# Antibody mutations against the YjbR protein

The antibody Fv covered a patch of YjbR formed by a charged helix near the N-terminus, the proline-containing loop after it, and neighbouring helices toward the C-terminus. Every structure and every judgement of binding here was computed rather than measured.

Target: MRFPMDHPLTRRVREICLPFPEATEVLAHGRSTFRAGKRQFAIVGAAHDDVGAVEFIPDELERPALLERDDVFVPPYEGAYGWLALRVEPDAGDWVLLAELIDTSYRQVALQRQLRALDGG

Starting antibody: VH: EVQLVESGGGLVQPGGSLRLSCAASGFEYDSLGMHWVRQAPGKGLEWVAYIFGLINIKYYADSVKGRFTISADTSKNTAYLQMNSLRAEDTAVYYCARGDDDDAEAAKSFTYWGQGTLVTVSS VL: DIQMTQSPSSLSASVGDRVTITCRASQSIDDYLAWYQQKPGKAPKLLIYSASTLQSGVPSRFSGSRSGTDFTLTISSLQPEDFATYYCQQGENFSSITFGQGTKVEIK

The predicted pose of the binder on its target:
Amino acid sequence: MRFPMDHPLTRRVREICLPFPEATEVLAHGRSTFRAGKRQFAIVGAAHDDVGAVEFIPDELERPALLERDDVFVPPYEGAYGWLALRVEPDAGDWVLLAELIDTSYRQVALQRQLRALDGG
Amino acid sequence: EVQLVESGGGLVQPGGSLRLSCAASGFEYDSLGMHWVRQAPGKGLEWVAYIFGLINIKYYADSVKGRFTISADTSKNTAYLQMNSLRAEDTAVYYCARGDDDDAEAAKSFTYWGQGTLVTVSS
Amino acid sequence: DIQMTQSPSSLSASVGDRVTITCRASQSIDDYLAWYQQKPGKAPKLLIYSASTLQSGVPSRFSGSRSGTDFTLTISSLQPEDFATYYCQQGENFSSITFGQGTKVEIK
Repeated sequence: MRFPMDHPLTRRVREICLPFPEATEVLAHGRSTFRAGKRQFAIVGAAHDDVGAVEFIPDELERPALLERDDVFVPPYEGAYGWLALRVEPDAGDWVLLAELIDTSYRQVALQRQLRALDGG
Repeated sequence: EVQLVESGGGLVQPGGSLRLSCAASGFEYDSLGMHWVRQAPGKGLEWVAYIFGLINIKYYADSVKGRFTISADTSKNTAYLQMNSLRAEDTAVYYCARGDDDDAEAAKSFTYWGQGTLVTVSS
Repeated sequence: DIQMTQSPSSLSASVGDRVTITCRASQSIDDYLAWYQQKPGKAPKLLIYSASTLQSGVPSRFSGSRSGTDFTLTISSLQPEDFATYYCQQGENFSSITFGQGTKVEIK
């Protein structure tokens, strides 16, 4: 089963993603995706053993350290475009880490005006 | 059951400071985001500020930028509004409010409101 | 900022009347519009979100609709408990939230 829009992980990721300027949620191929305008910055996807995962675009300087983690992997398809995925237990996730990874991902796809709104507040 | 409770209102002189609190309880997750909305006596609703307490995301209305600071303590599920350089036009009932996380549209409306706390700025 | 122009500012009506309140957005806000009811001394209460979705527990006499940037709240048959002030709110972005000026519905 794909991750439904009311799954506990999807609800948590929505709470993290929607506060970013002009962020929208679009269902694509049975997964919730979050866009900063035209480009995606987070995807809620399935992982091994029905444990959810969240895909994000890492800071390139942080990529090697992130890949050393047991809970980070290269997702199918999006991995070819530089995305990583974090395995997240819905009731035991490291939400601060996830929010920081999503913030970094957003900043790499956002327009300058969106970055000013995020930082000027 | 979901509850939002404001506190910290009172009488203050122009140029003074006051700190408001919004304690949240009954949510399925820790309170992650909170808005402040105010209403001057006999007037309409005015959005004031927003915080997402998990990371440093904060937004302010132009009317309060530079004077008000929003913050959160996620361990206490509490948001704060520090109000400095208060003016007579800041006199209002201050509400905290937030959306529901069931879908994107519910998240962008104010499903939950506190009872409000009155701030009076006068000589 | 997106301006929300709400009309009328007040109206007088009798129990049983059909009441219509409008809000116009200064630019497209898609369906990100909510309607609130507020009684004196009370916090606002959400009636409708996403332009036309009725909030749980709200009576079916309340309805919302959209035509472009024009949004309408309708009360099909006004009840005594409906005398209140009504506000629209746009919130497409959390960084910029605006309310209409309000519409006071008074007993005739």

Numbering is sequential along each chain. Initially, heavy-chain CDR-H1 and CDR-H3 lay along the helix bearing target R11, R12, R14 and E15, while CDR-H2 covered target P19, F20, W95 and A99. Light-chain CDR-L3 touched target P19 and E22. Each candidate was compared with the baseline, the best design up to that point.

## Candidate 1

Heavy-chain D103->S + A107->F + K108->R ranked higher and became the baseline. In CDR-H3, A107 had only grazed target L18, whereas the phenylalanine lay against target E15, L18 and P19. Position 103 still brushed target R14, and position 108 kept its hydrogen bond to the target A23 backbone. The added packing was a plausible benefit, though it was not tested alone.

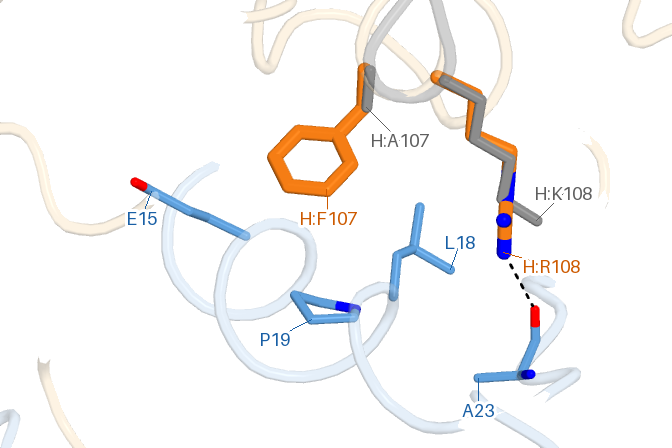
Heavy-chain A107->F + K108->R beside target E15, L18, P19 and A23, with old side chains gray, new ones orange and target residues blue. The close-ups each come from a single predicted structure, whose polar contacts are dashed; the text counts only contacts that most of the models share.

## Candidate 2

The predicted effect of heavy-chain D101->E + D102->S + R108->V was strongly negative. No reliable pose emerged. Both aspartates had formed salt bridges with target R11. Glutamate lengthened one, serine neutralized the other, and valine lacked the polar side chain of R108, so several polar contacts were at risk together.

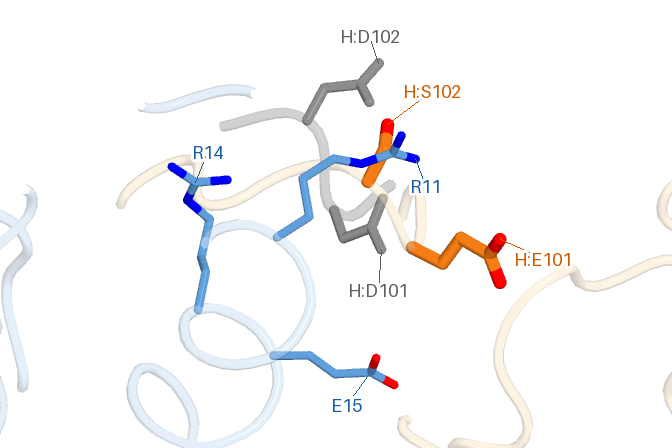
Heavy-chain D101->E + D102->S laid onto the earlier pose, with target R11, R14 and E15.

## Candidate 3

Heavy-chain S103->D + F107->L ranked far lower. The model could not place it with confidence. It returned a negative charge to an acidic loop and removed the ring covering target E15, L18 and P19, but the two effects could not be separated.

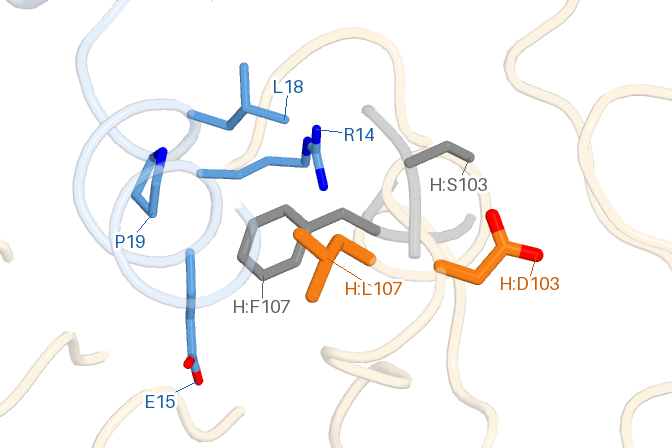
Heavy-chain F107->L + S103->D near target R14, E15, L18 and P19.

## Candidate 4

Light-chain D31->S was more likely to bind, by the model, and was carried forward. Neither residue at this CDR-L1 position touched the target consistently, so contacts did not explain the gain. Removing a negative charge may have helped indirectly.

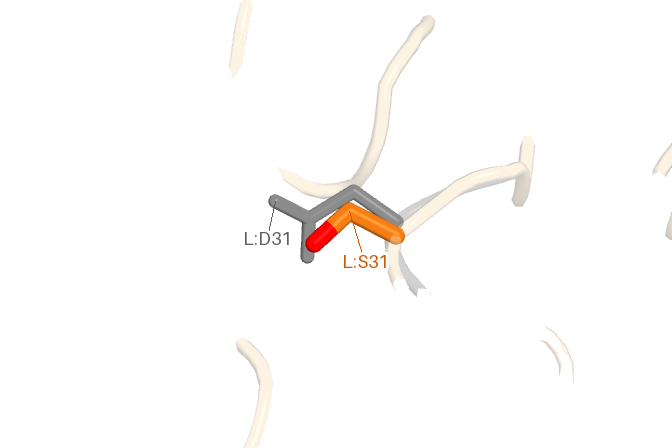
Light-chain D31->S, with no target residue close enough to draw.

## Candidate 5

Heavy-chain S103->W + R108->P ranked well below the baseline. Its pose was uncertain. Tryptophan added bulk where serine had just reached target R14, and proline removed the side chain that bonded to target A23. Crowding or a constrained CDR-H3 backbone could have been responsible.

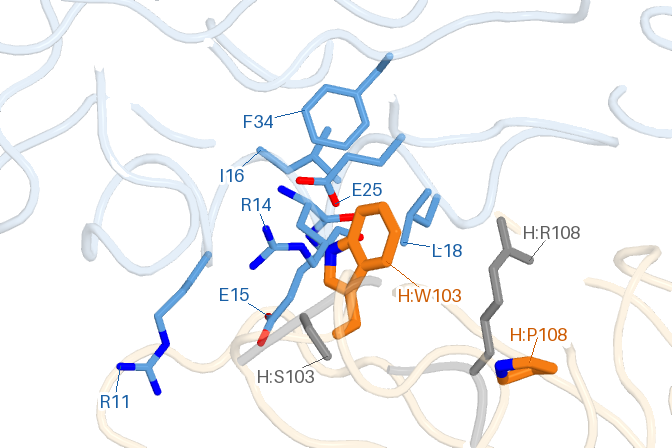
Heavy-chain S103->W + R108->P laid onto the earlier pose, with target R11, R14, E15, I16, L18, E25 and F34.

## Candidate 6

With heavy-chain Y29->F + Y59->V, the predicted effect was sharply negative. No dependable complex was modelled. Y29 in CDR-H1 had rested on target R12, and Y59 in CDR-H2 had hydrogen-bonded to the target P19 backbone. Both lost their hydroxyls, and position 59 also lost its ring and reach.

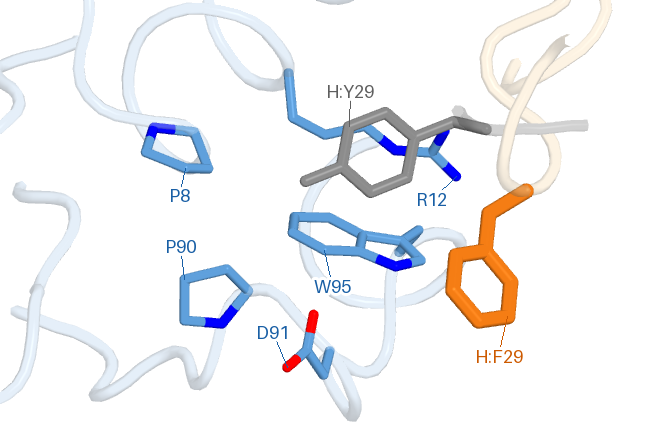
Heavy-chain Y29->F laid onto the earlier pose, with target P8, R12, P90, D91 and W95.

## Candidate 7

Heavy-chain D30->L + F52->Y + F107->L ranked about level, so the baseline stayed. Position 30 still skimmed target R12, and tyrosine preserved the packing of F52 on target E15 and I16. L107 lay against target R14 and L18 in place of E15, L18 and P19, while heavy-chain A104 lost target E25. Leucine was therefore tolerated here, unlike in candidate 3.

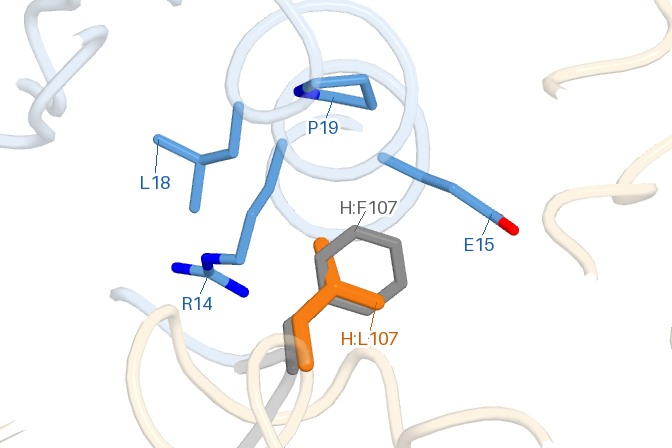
Heavy-chain F107->L beside target R14, E15, L18 and P19.

## Candidate 8

By the model, heavy-chain Y29->F + Y59->M + D101->R was much less likely to bind. R101 formed a salt bridge with target E15 but brought positive charge near target R12, and the pose shifted. F29 left target R12, and M59 touched target P21 and A117 instead of bonding to P19. Heavy-chain E28, D101 and D102 had all paired with target R11, and R98 with target E15; these pairings disappeared. The new contacts apparently could not compensate.

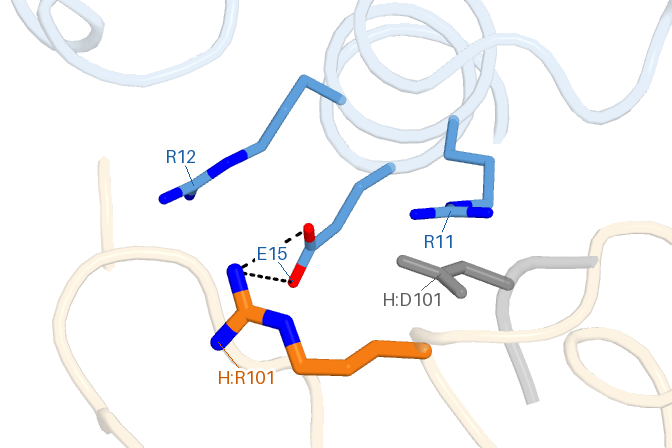
Heavy-chain D101->R among target R11, R12 and E15.

## Candidate 9

Heavy-chain E28->D + Y29->W + I57->P fell far down the ranking. It gave no trustworthy pose. The mutations shortened an acid paired with target R11, enlarged the ring on target R12, and put proline where isoleucine had fitted against target F20 and L118. Any of these might have disturbed the fit.

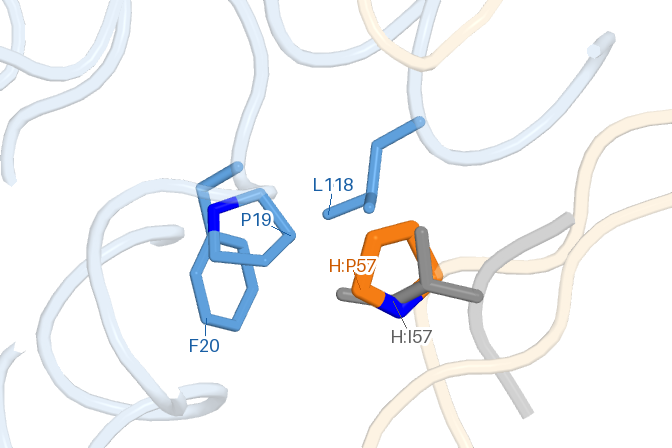
Heavy-chain I57->P near target P19, F20 and L118.

## Candidate 10

Heavy-chain F52->I + I55->S + D101->W had a large negative predicted effect. The antibody found no settled placement. F52 had covered target E15 and I16, and I55 target A99 and E100, so CDR-H2 gave up nonpolar surface just as a bulky ring replaced an acid facing target R11.

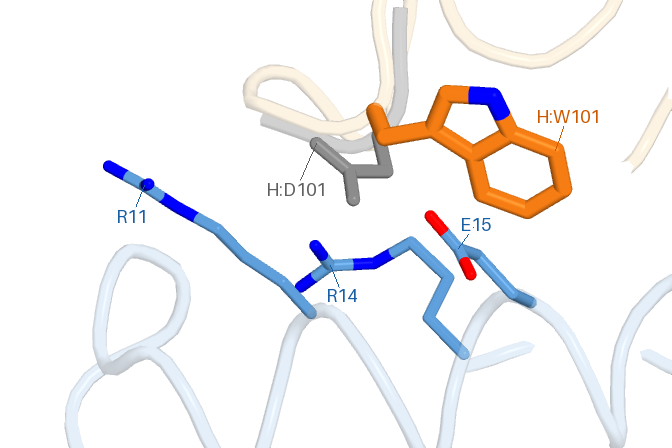
Heavy-chain D101->W near target R11, R14 and E15.

## Candidate 11

Heavy-chain E28->W + Y50->I + light-chain N93->V left the ranking essentially unchanged and was not kept. The old residues had touched target R11, P19 and P21/E22, respectively; none of the replacements made steady contact. In a shifted pose, heavy-chain Y29 left target R12, F52 moved from target E15 and I16 to P19, and L54 gained target I16 and V96. This repacking may have offset the losses.

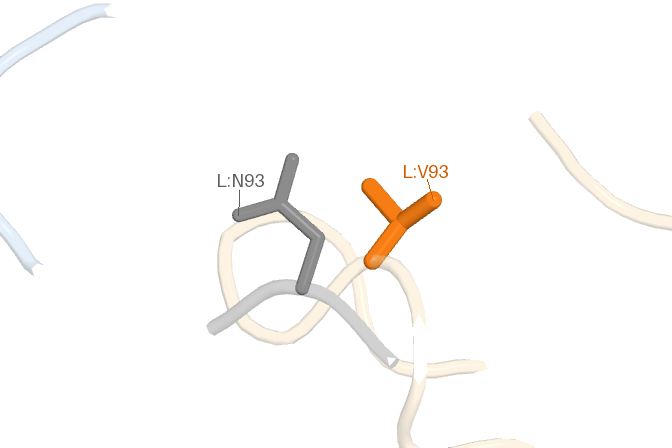
Light-chain N93->V, with the old binder laid onto the new pose and no target residue close enough to draw.

## Candidate 12

Heavy-chain I57->F + A104->W was far less likely to bind, by the model. Its position on the target was unresolved. Both mutations enlarged side chains already in contact, I57 with target F20 and L118 and A104 with target E25, which suggested too little room at one or both sites.

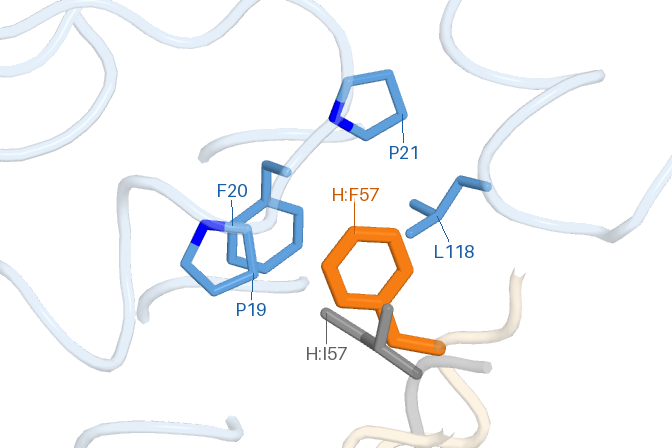
Heavy-chain I57->F near target P19, F20, P21 and L118.

## Candidate 13

Heavy-chain Y59->F + S103->R + light-chain N93->V ranked much lower. No convincing pose remained. Phenylalanine lacked the hydroxyl for bonding to target P19, and arginine put positive charge near target R14. The light-chain valine had been tolerated in candidate 11, which cast more suspicion on the heavy-chain pair.

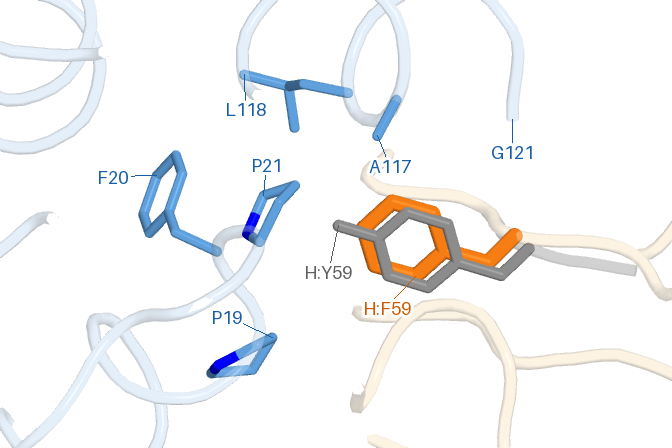
Heavy-chain Y59->F near target P19, F20, P21, A117, L118 and G121.

## Candidate 14

For heavy-chain L54->S, the predicted effect was strongly negative. Leucine had packed against target W95, whereas serine only grazed target A99; heavy-chain A104 also lost target E25. As a lone mutation, this tied the loss to position 54, probably because a small polar side chain could not cover the tryptophan.

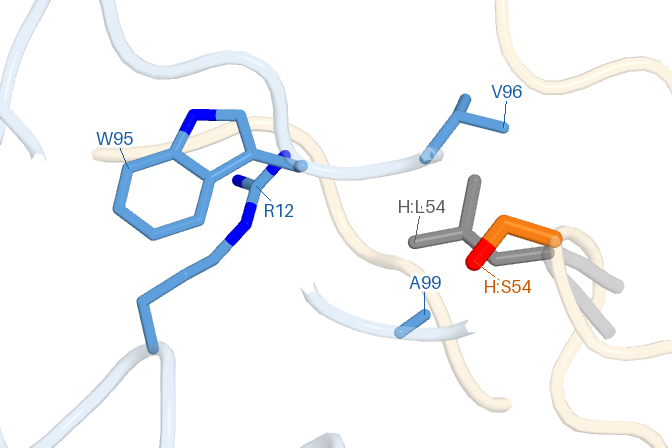
Heavy-chain L54->S beside target R12, W95, V96 and A99.

## Candidate 15

Heavy-chain D100->G + D102->E ranked higher, making it the new baseline. Position 100 had no steady contact before or after. E102 only brushed target M5, R11 and R14, giving up the R11 salt bridge and a backbone hydrogen bond to R14. Heavy-chain F52 gained target P19, while E28 lost target R11 and A104 lost target E25. Contacts explained this gain poorly; reduced charge or greater loop flexibility may have contributed.

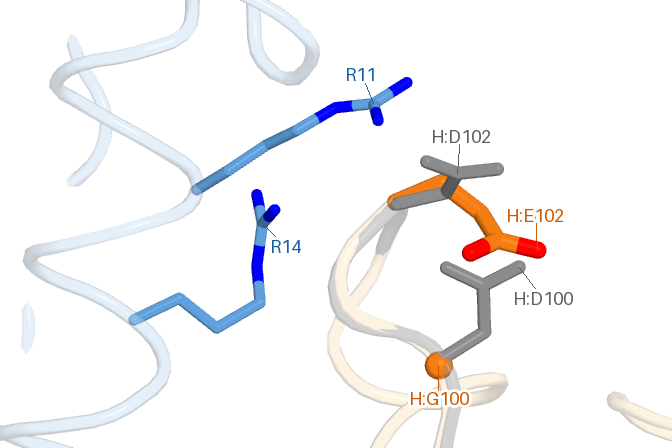
Heavy-chain D102->E + D100->G near target R11 and R14.

## Candidate 16

The predicted effect of heavy-chain D101->S + F107->L + R108->K was positive, and all were carried forward. S101 retained packing on target R11 and E15 and the backbone hydrogen bond to R14. It gave up the R11 salt bridge but also removed a negative charge close to E15, perhaps a worthwhile exchange. L107 lay against target R14, E15 and L18, and the restored K108 still bonded to target A23. No single mutation could be credited.

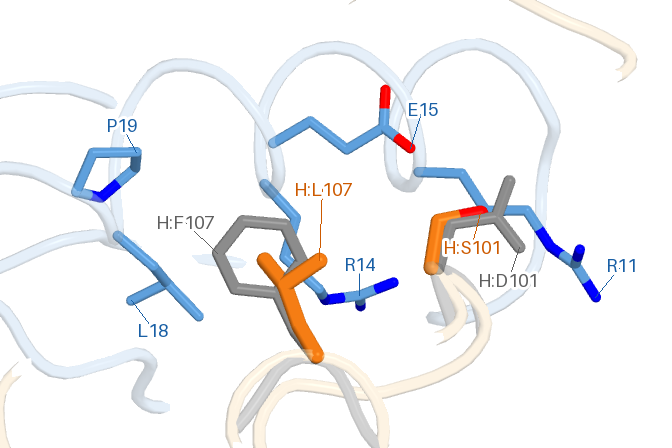
Heavy-chain D101->S + F107->L beside target R11, R14, E15, L18 and P19.

## Candidate 17

Heavy-chain D30->S + E102->S + S103->P ranked far below the baseline. Position 30 lost its backbone hydrogen bond to target R12, although S102 packed on target R11, P103 still grazed target R14, and heavy-chain A104 gained R14. These small changes hardly explained the drop. Proline may have strained the loop, or too little acidity remained near the target's arginines.

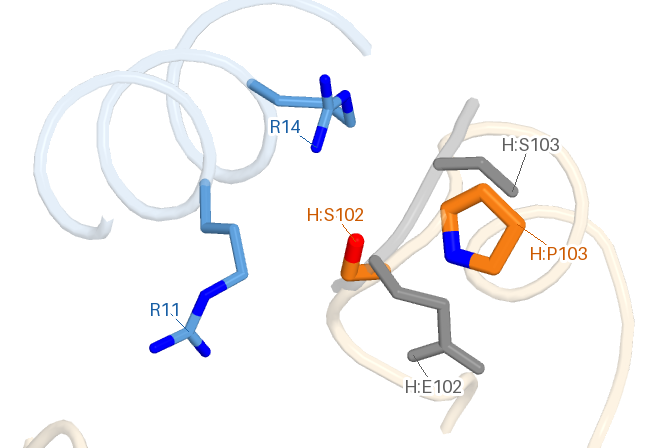
Heavy-chain E102->S + S103->P near target R11 and R14.

## The final design

Candidate 16 was the best overall, ranking far above the start with a confidently predicted interface. It carried heavy-chain D100->G + D101->S + D102->E + D103->S + A107->L and light-chain D31->S.

Final antibody: VH: EVQLVESGGGLVQPGGSLRLSCAASGFEYDSLGMHWVRQAPGKGLEWVAYIFGLINIKYYADSVKGRFTISADTSKNTAYLQMNSLRAEDTAVYYCARGGSESAEALKSFTYWGQGTLVTVSS VL: DIQMTQSPSSLSASVGDRVTITCRASQSIDSYLAWYQQKPGKAPKLLIYSASTLQSGVPSRFSGSRSGTDFTLTISSLQPEDFATYYCQQGENFSSITFGQGTKVEIK

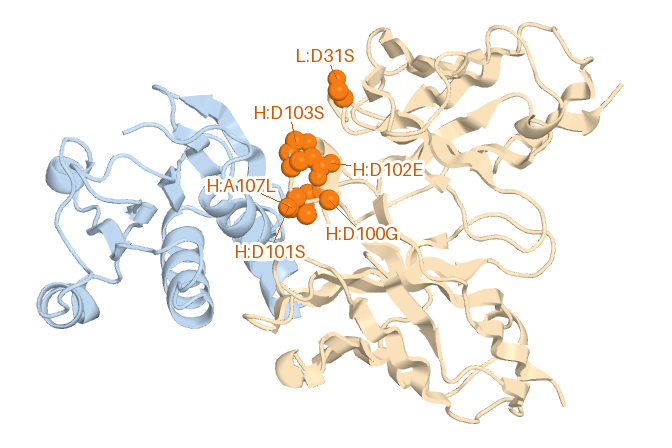
The final complex, with the target pale blue, the antibody pale orange and side chains that differ from the start as orange spheres.

## What the predictions favored

The predictions favored a nonpolar CDR-H2 face: heavy-chain L54 against target W95, the best-isolated requirement, an aromatic residue at 52 over target E15 and I16, and isoleucines at 55 and 57 against target F20, A99 and L118. They also favored keeping heavy-chain Y29 on target R12 and the Y59 hydroxyl on the target P19 backbone, though these were only changed in combinations.

In CDR-H3, the preferred pattern was serine at 101 and 103, leucine or phenylalanine at 107 over target L18, and lysine or arginine at 108 reaching the target A23 backbone. Fewer aspartates accompanied every gain, and the final design needed no salt bridge to target R11, but both candidates that put serine at 102 ranked far lower.

Against this target, the predictions argued for avoiding a small polar residue at heavy-chain 54. More tentatively, they disfavored bulky or positive residues at heavy-chain 101 and 103, large rings at 57 and 104, and prolines at 57, 103 and 108.